Minibinder variants against a bacterial deazaflavin-dependent oxidoreductase

A phenylalanine in a helix near the target's N-terminus stood out at this site, with four aliphatic and aromatic binder side chains gathered around it in the starting model. The target was a bacterial deazaflavin-dependent oxidoreductase of the nitroreductase family, and the binder was a helical miniprotein of 92 residues. Nothing was measured: structures were computed, and each mutation's effect was inferred from how the predicted interface scored.

Target sequence: MTDFNAQVIEEFRANNGKVEMFGDNPVIILHTIGAKSGLVREIPLVTLKDGDDRYIFASKGGATTNPDWYHNLKANPEIDIEEPGEKYRARLVELPADEAAARIQEQATFMPQFAEYVETAAPRVIPAFKVERI

Starting binder sequence: GREEIIRALRESGDFLERAYREIRRRGVRNPKLLAALERIIRKAREAAREGLPLRVLESPAKSHRQIVAAARVVLRSLERGASPDEFDDLDL

Backbone model:
């Protein structure tokens, strides 16, 4: 885990899920499982809320490759999710590409940089996952 | 009042300028982070001269407070020995 992510997680836990650099955008912590190591890897991500539903995006700042946690999730899609004041078991379900694109545009209404990520990541289609409680 | 707002804008711009120089000196090359810092520094300096509130510096993409917070986290990571390459792919 990078020191950057460790600081974000520390602030999240100490400040009831609020992380200043993300403003009012909600953050969740994925307790992913390393595909090779089998070790838990905590990854803080902004999430798109739609009622009780949660979506996350493998944006990697608009890079042309997917982040490592994307591959870890594909290998082990049932993980713990941490939200402010709670932790629960979920299955991360990858969305079809057209639905992922629609949800990214919705995220871009809150965080406009996501529209830029779509442009810079091309031709990579940024994957999206729905967080389904189990 | 107005004088407090101007002082806050100057202090914020001073911090961001120092952070920007140090982030670059340490070899961080993330163009989105650097561009965001440059934009906010410029806006903070302009607002300080004109006496505008800090909230007028917010862009649709990122608020001034969010950029300051991100810069603090990057700087602390660098101080703790993070490689500058760790910041190439951040969602900023």
């Amino acid at each position: 885990m990078t020191d950057f992510n460790a600081q974000v997680i520390e602030e999240f836990r100490a400040n009831n899920g609020k992380v200043e650099m993300f403003g009012d955008n909600p953050v969740i912590i994925l307790h992913t499982i390393g595909a090779k190591s089998g070790l838990v890897r905590e990854i803080p991500l902004v999430t798109l809320k739609d009622g009780d539903d949660r979506y996350i995006f493998a944006s990697k700042g608009g890079a042309t490759t997917n982040p490592d946690w994307y591959h870890n999730l594909k290998a082990n899609p049932e993980i713990d999710i941490e939200e402010p004041g709670e932790k629960y078991r979920a299955r991360l379900v990858e969305l079809p590409a057209d639905e992922a694109a629609a949800r990214i545009q919705e995220q871009a209404t809150f965080m406009p940089q996501f529209a830029e990520y779509v442009e810079t990541a091309a031709p990579r289609v940024i994957p999206a996952f729905k967080v389904e409680r189990i | 009042g107005r004088e407090e707002i101007i002082r806050a804008l100057r202090e914020s711009g001073d911090f961001l300028e120092r952070a920007y120089r140090e982030i670059r000196r340490r070899g961080v090359r993330n163009p989105k982070l650097l561009a965001a810092l440059e934009r906010i520094i410029r806006k903070a300096r302009e607002a300080a001269r004109e006496g505008l509130p800090l909230r007028v510096l917010e862009s649709p993409a990122k608020s001034h407070r969010q950029i300051v917070a991100a810069a603090r986290v990057v700087l602390r990571s660098l101080e703790r020995g993070a490689s500058p390459d760790e910041f190439d792919d951040l969602d900023l």

At the start, the binder's third helix lay against target Asp3, Phe4, Gln7 and Met21, while its C-terminal tail reached the target's Ser59 to Gly61 loop and Tyr117. Each step mutated the working design, meaning the best sequence up to that point, and was compared with it.

Step 1. R80Q was far inferior by the score. Binder Arg80, on helix 3, had formed a salt bridge with target Asp3, and with the shorter, neutral glutamine the binder could not be placed reliably. The charge pair probably helped anchor this end of the helix, and arginine stayed.

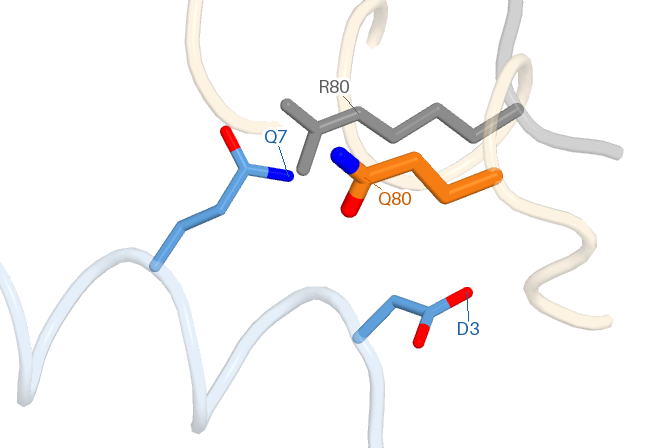
R80Q beside target Asp3 and Gln7, with the old side chain in gray, the new one in orange and target residues in blue. The close-ups each come from a single predicted structure, whose polar contacts are dashed; the text goes by what most predictions agree on, which may be fewer bonds.

Step 2. A69Q+V73S+L90V came out far behind in the prediction, with no dependable binding position. Binder Ala69 had rested on target Glu20 and Met21, Val73 on Phe4, Gln7 and Met21, and Leu90 on Phe4. Thinner hydrophobic cover over Phe4 and crowding at position 69 were both plausible causes.

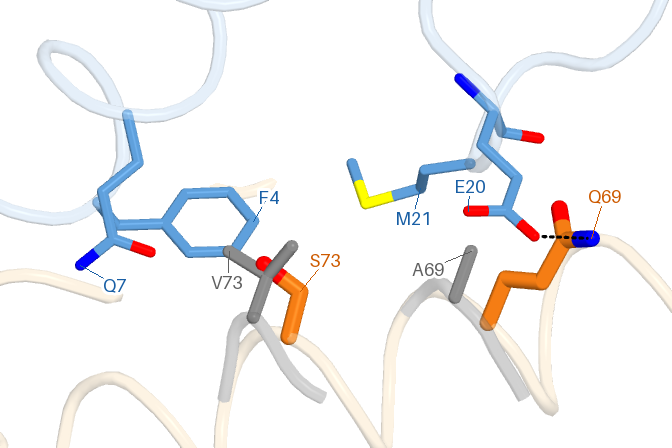
V73S and A69Q with target Phe4, Gln7, Glu20 and Met21.

Step 3. A69T alone gave a much poorer predicted binder. The model no longer settled on a docked arrangement. Alanine had let helix 3 lie against target Glu20 and Met21, so the larger threonine may not have fitted there; its branched side chain also suits helices less well.

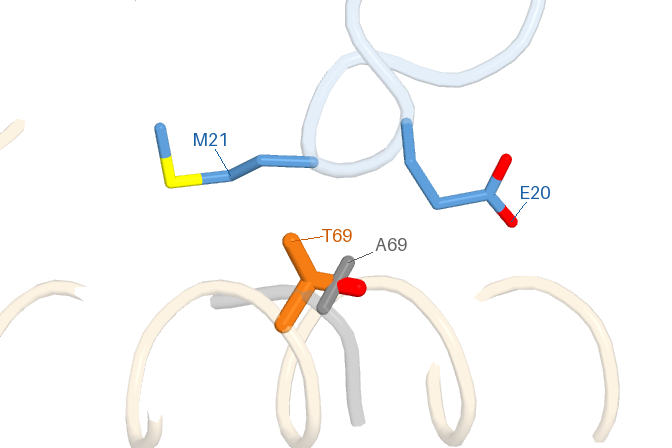
A69T facing target Glu20 and Met21.

Step 4. K32D left predicted binding about the same and was not kept. On helix 2, binder Lys32 had leaned on target Tyr117 and hydrogen-bonded to Thr120. Aspartate still touched Tyr117 and hydrogen-bonded to it instead, while binder Asp89 lost its backbone bond to target Gly61. A positive charge seemed dispensable here.

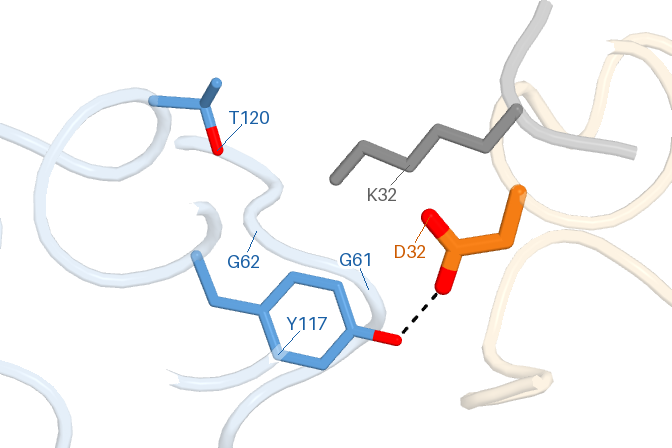
K32D near target Gly61, Gly62, Tyr117 and Thr120.

Step 5. With A69Y+V73M+L92F, predicted binding was much weaker. All three positions retained their partners, and binder Met73 and Phe92 added target Val8 and Met21, respectively, although binder Asp89 lost its bond to target Gly61. The contacts did not explain so large a drop. Excess bulk at position 69 would agree with step 3, but was not isolated.

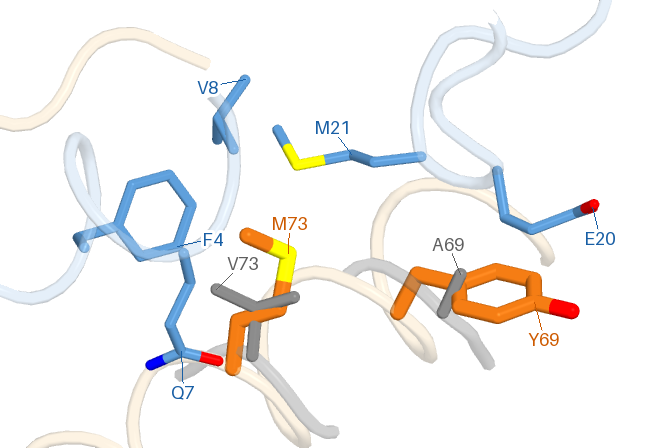
V73M and A69Y against target Phe4, Gln7, Val8, Glu20 and Met21.

Step 6. V73I scored about level with the working design, so valine remained. Isoleucine held on to target Phe4 and Gln7 but left Met21. Elsewhere, binder Glu86 gained hydrogen bonds to the backbone of target Asp3 and Phe4, while the tail lost those to Gly61. Either branched hydrophobic residue appeared acceptable.

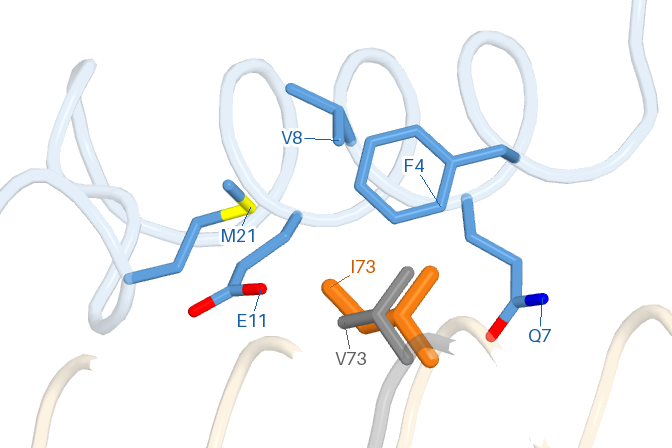
V73I among target Phe4, Gln7, Val8, Glu11 and Met21.

Step 7. K32V+Q66F+I67F was superior by the score and became the working design. The binder shifted on the target, and position 32 moved from target Tyr117 and Thr120 to Ala63. Binder Gln66 had hydrogen-bonded to the backbone of target Met21; Phe66 instead nestled among Met21, Phe22, Met111 and Gln113, a largely nonpolar patch suited to a ring. Binder Phe67 reached Gln113, where isoleucine had made no lasting contact. Binder Arg39 and Lys43 also gained salt bridges to target Glu116, and binder Ser59 met target Pro112. No single mutation could be credited from this step alone.

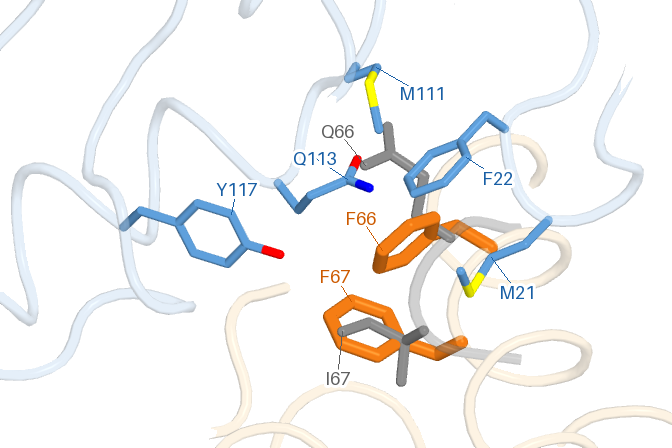
Q66F and I67F with target Met21, Phe22, Met111, Gln113 and Tyr117, the old binder overlaid on the new pose.

Step 8. S63Y+F66Q+R80H came out behind in the prediction. Back as glutamine, binder position 66 touched target Met21 and Gly23 but gave up Phe22, Met111 and Gln113. Binder His80 replaced the salt bridge to target Asp3 with a hydrogen bond, and Tyr63, like serine before it, only grazed the target. Either of the first two losses could have been responsible.

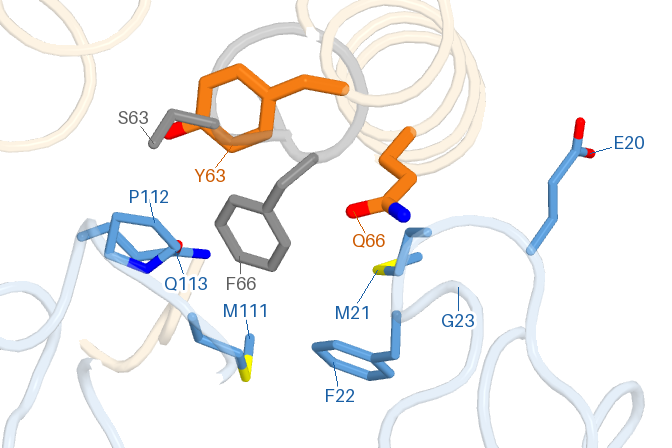
F66Q and S63Y near target Met21, Phe22, Gly23, Met111, Pro112 and Gln113.

Step 9. S59W made a poorer predicted binder. Both serine and tryptophan at this helix 3 position lay against target Pro112, so the large ring found no additional partner. The contacts offered no clear reason for the decline.

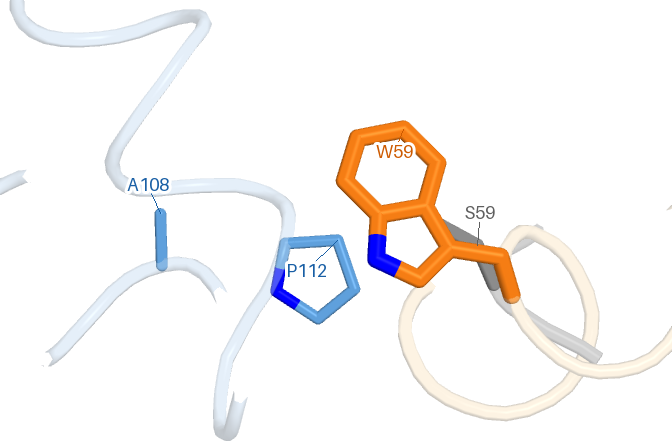
S59W beside target Ala108 and Pro112.

Step 10. F67V was inferior by the score. Valine lost the contact that binder Phe67 had made with target Gln113, and binder Ser59 and Asp91 no longer rested on target Pro112 and Lys60, respectively. Since isoleucine had also lacked a stable contact here, the ring's longer reach probably mattered.

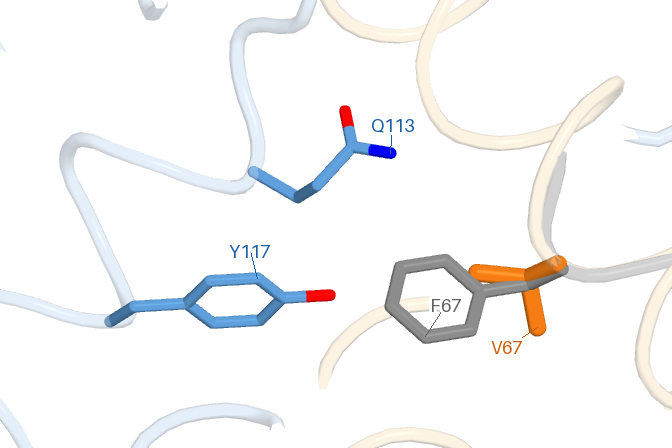
F67V with target Gln113 and Tyr117.

Step 11. After K43Q, predicted binding was essentially unchanged, and lysine was retained. The salt bridge from binder helix 2 to target Glu116 became a hydrogen bond. A neutral donor may have sufficed because binder Arg39 still paired with the same glutamate.

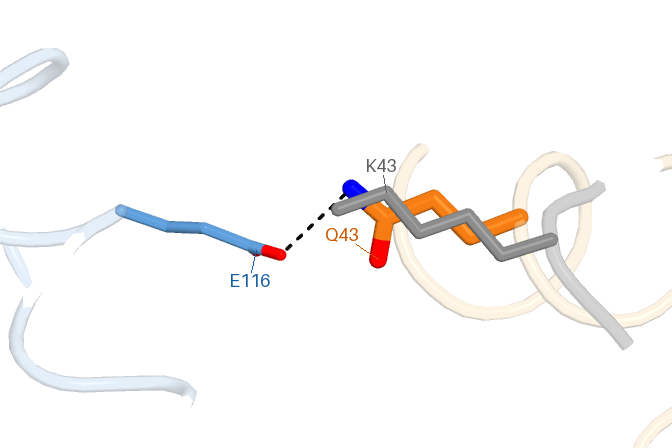
K43Q opposite target Glu116.

Step 12. V32Q+E86T+F87W fell far behind in the prediction. Binder Glu86, on helix 4, had accepted hydrogen bonds from the backbone of target Asp3 and Phe4, a favorable arrangement for a carboxylate at the start of a helix. Thr86 merely brushed target Thr2. Binder Trp87 stayed on Phe4, and Gln32 added a bond to the backbone of target Lys60. Losing the helix cap was a plausible cause, though inseparable from the other changes.

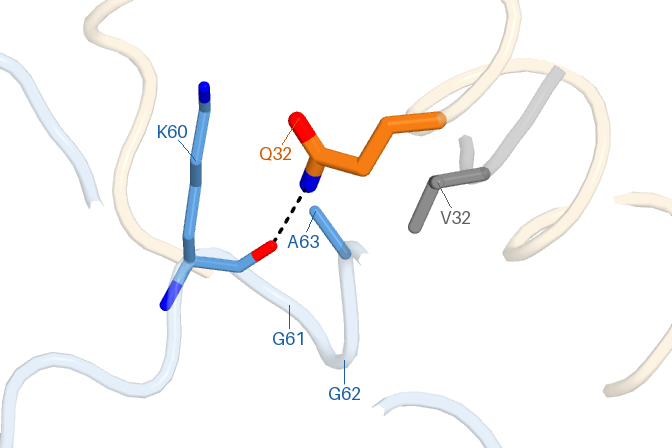
V32Q along the target loop from Lys60 to Ala63.

Step 13. R39H+V73S+R80Y was a far poorer predicted binder, and no trustworthy complex emerged. The mutations removed the binder arginines that paired with target Glu116 and Asp3, and put a small polar residue where valine had covered target Phe4 and Gln7. The result echoed steps 1 and 2 without singling out a cause.

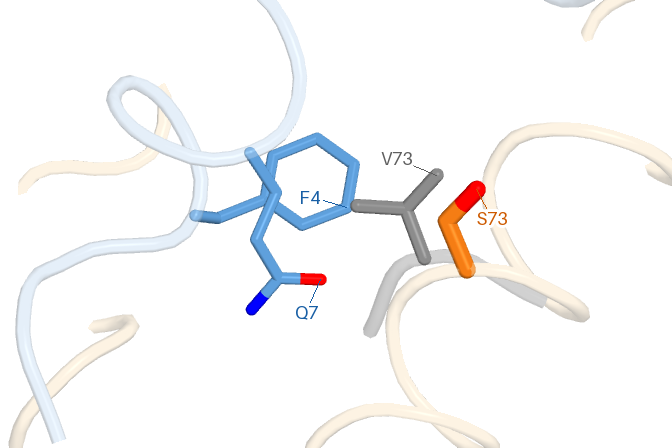
V73S next to target Phe4 and Gln7.

Step 14. L92Y made no appreciable difference to the score and was not adopted. The binder's terminal leucine had touched target Phe4 and bonded through its backbone to Tyr117. Tyrosine lay against Gly61 and Tyr117 instead, possibly an even trade for a flexible chain end.

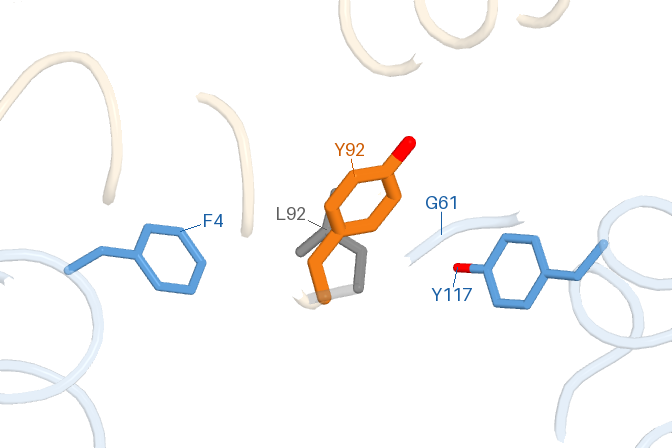
L92Y with target Phe4, Gly61 and Tyr117.

Step 15. F87I weakened predicted binding. Binder Phe87 had pressed against target Phe4, whereas isoleucine made no persistent contact. In the tail, binder Asp89 lost its salt bridge and Asp91 its hydrogen bond to target Lys60. The aromatic contact may therefore have helped to position the tail as well.

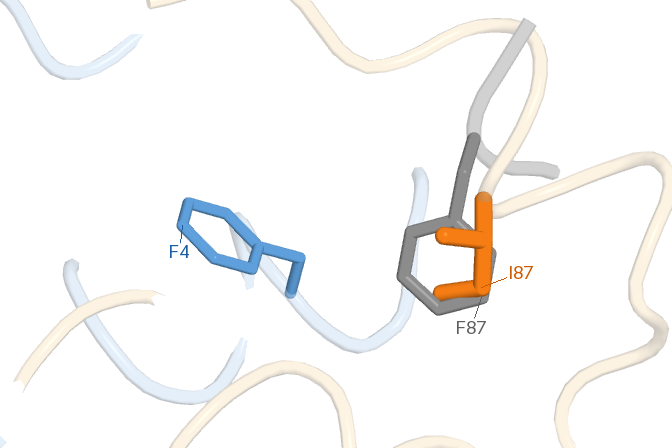
F87I beside target Phe4.

Step 16. K62Y+F66V+R76N proved greatly inferior by the score. Binder Tyr62 lost lysine's contact with target Pro112, and Val66 scarcely reached the patch that phenylalanine had filled, while Asn76 remained on target Gln7 and added a hydrogen bond. Binder Phe67 also came off target Gln113. As in step 8, removal of the ring at 66 was a likely but unproven contributor.

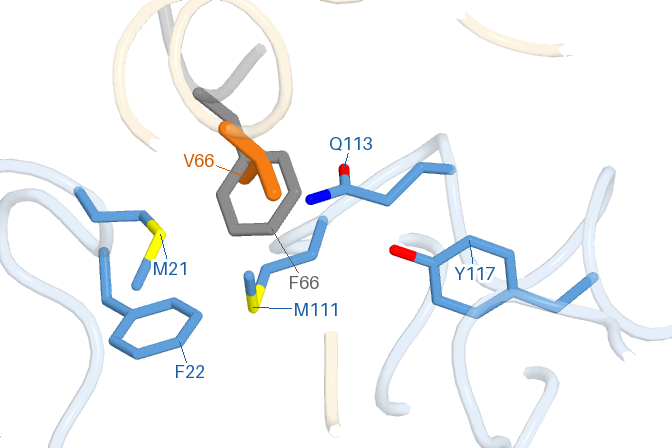
F66V among target Met21, Phe22, Met111, Gln113 and Tyr117.

Step 17. For V32F+F87L+L92F, predicted binding was weaker. Binder Phe32 extended from target Ala63 to Thr64, but Leu87 only skimmed target Phe4, and Phe92 left Phe4 for Gly61. Given steps 14 and 15, position 87 seemed the likeliest source of the loss.

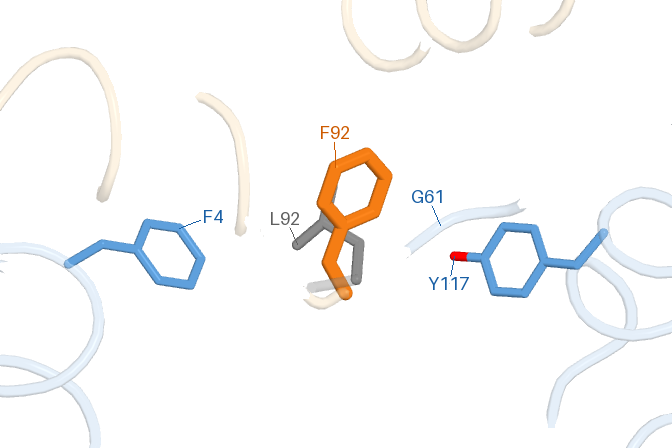
L92F near target Phe4, Gly61 and Tyr117.

Step 18. L90M came out roughly even in the prediction, and leucine stayed. Methionine preserved the hydrophobic contact with target Phe4. Binder Asp91 let go of target Lys60, and Leu92 of Phe4, suggesting that those tail contacts counted for little.

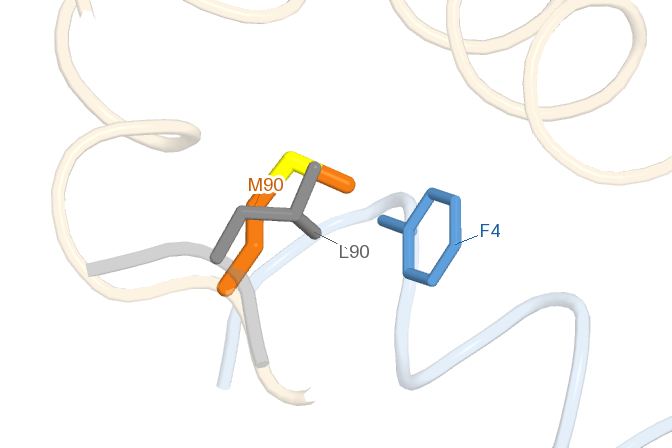
L90M against target Phe4.

Step 19. H64S gave a better predicted binder and was carried forward. Neither histidine nor serine at this helix 3 position had a sustained contact with the target, so the contacts did not explain the gain. An effect within the binder's own fold was possible.

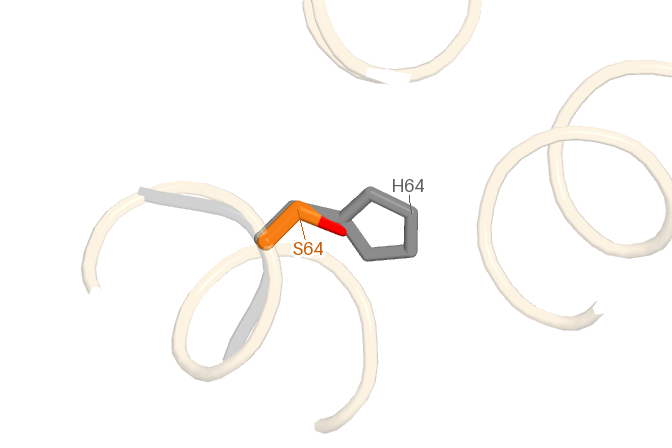
H64S, with no target residue near enough to be drawn.

The best design overall was that of step 19, carrying K32V+H64S+Q66F+I67F. It was far superior to the start by the score, and its interface was predicted with confidence.

Final binder sequence: GREEIIRALRESGDFLERAYREIRRRGVRNPVLLAALERIIRKAREAAREGLPLRVLESPAKSSRFFVAAARVVLRSLERGASPDEFDDLDL

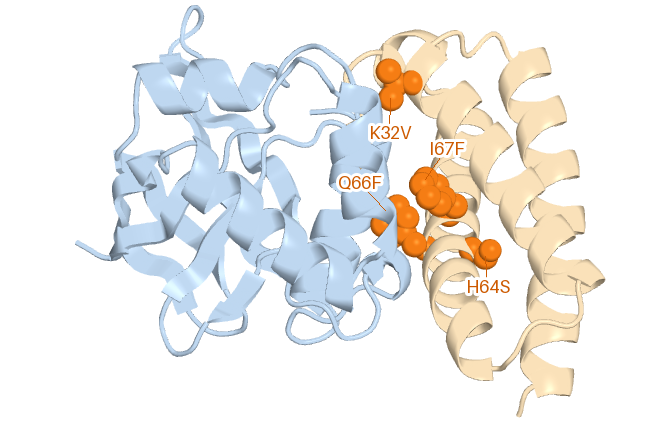
The whole final complex, with the target in pale blue, the binder in pale orange and side chains that differ from the start as orange spheres.

The predictions favored a binder that held two hydrophobic areas of this target. At the first, target Phe4 was enclosed by binder Val73, Val74, Phe87, Leu90 and Leu92. Phenylalanine was preferred at 87, while isoleucine at 73, methionine at 90 and tyrosine at 92 were tolerated. Beside this cluster, the predictions favored arginine at 80 to pair with target Asp3 and, less certainly, glutamate at 86 to cap the target helix.

At the second area, formed by target Met21, Phe22 and Met111 with neighboring Gln113, they favored aromatic rings at binder positions 66 and 67, though only 67 was tested alone. Target Glu116 was met by binder Arg39 and either lysine or glutamine at 43. Away from the contacts, serine was preferred to histidine at 64. The changes to avoid, by these predictions, were enlarging binder Ala69, replacing Arg80, exchanging the rings at 66, 67 or 87 for smaller side chains, placing tryptophan at 59 and, on the evidence of combined mutations only, placing serine at 73.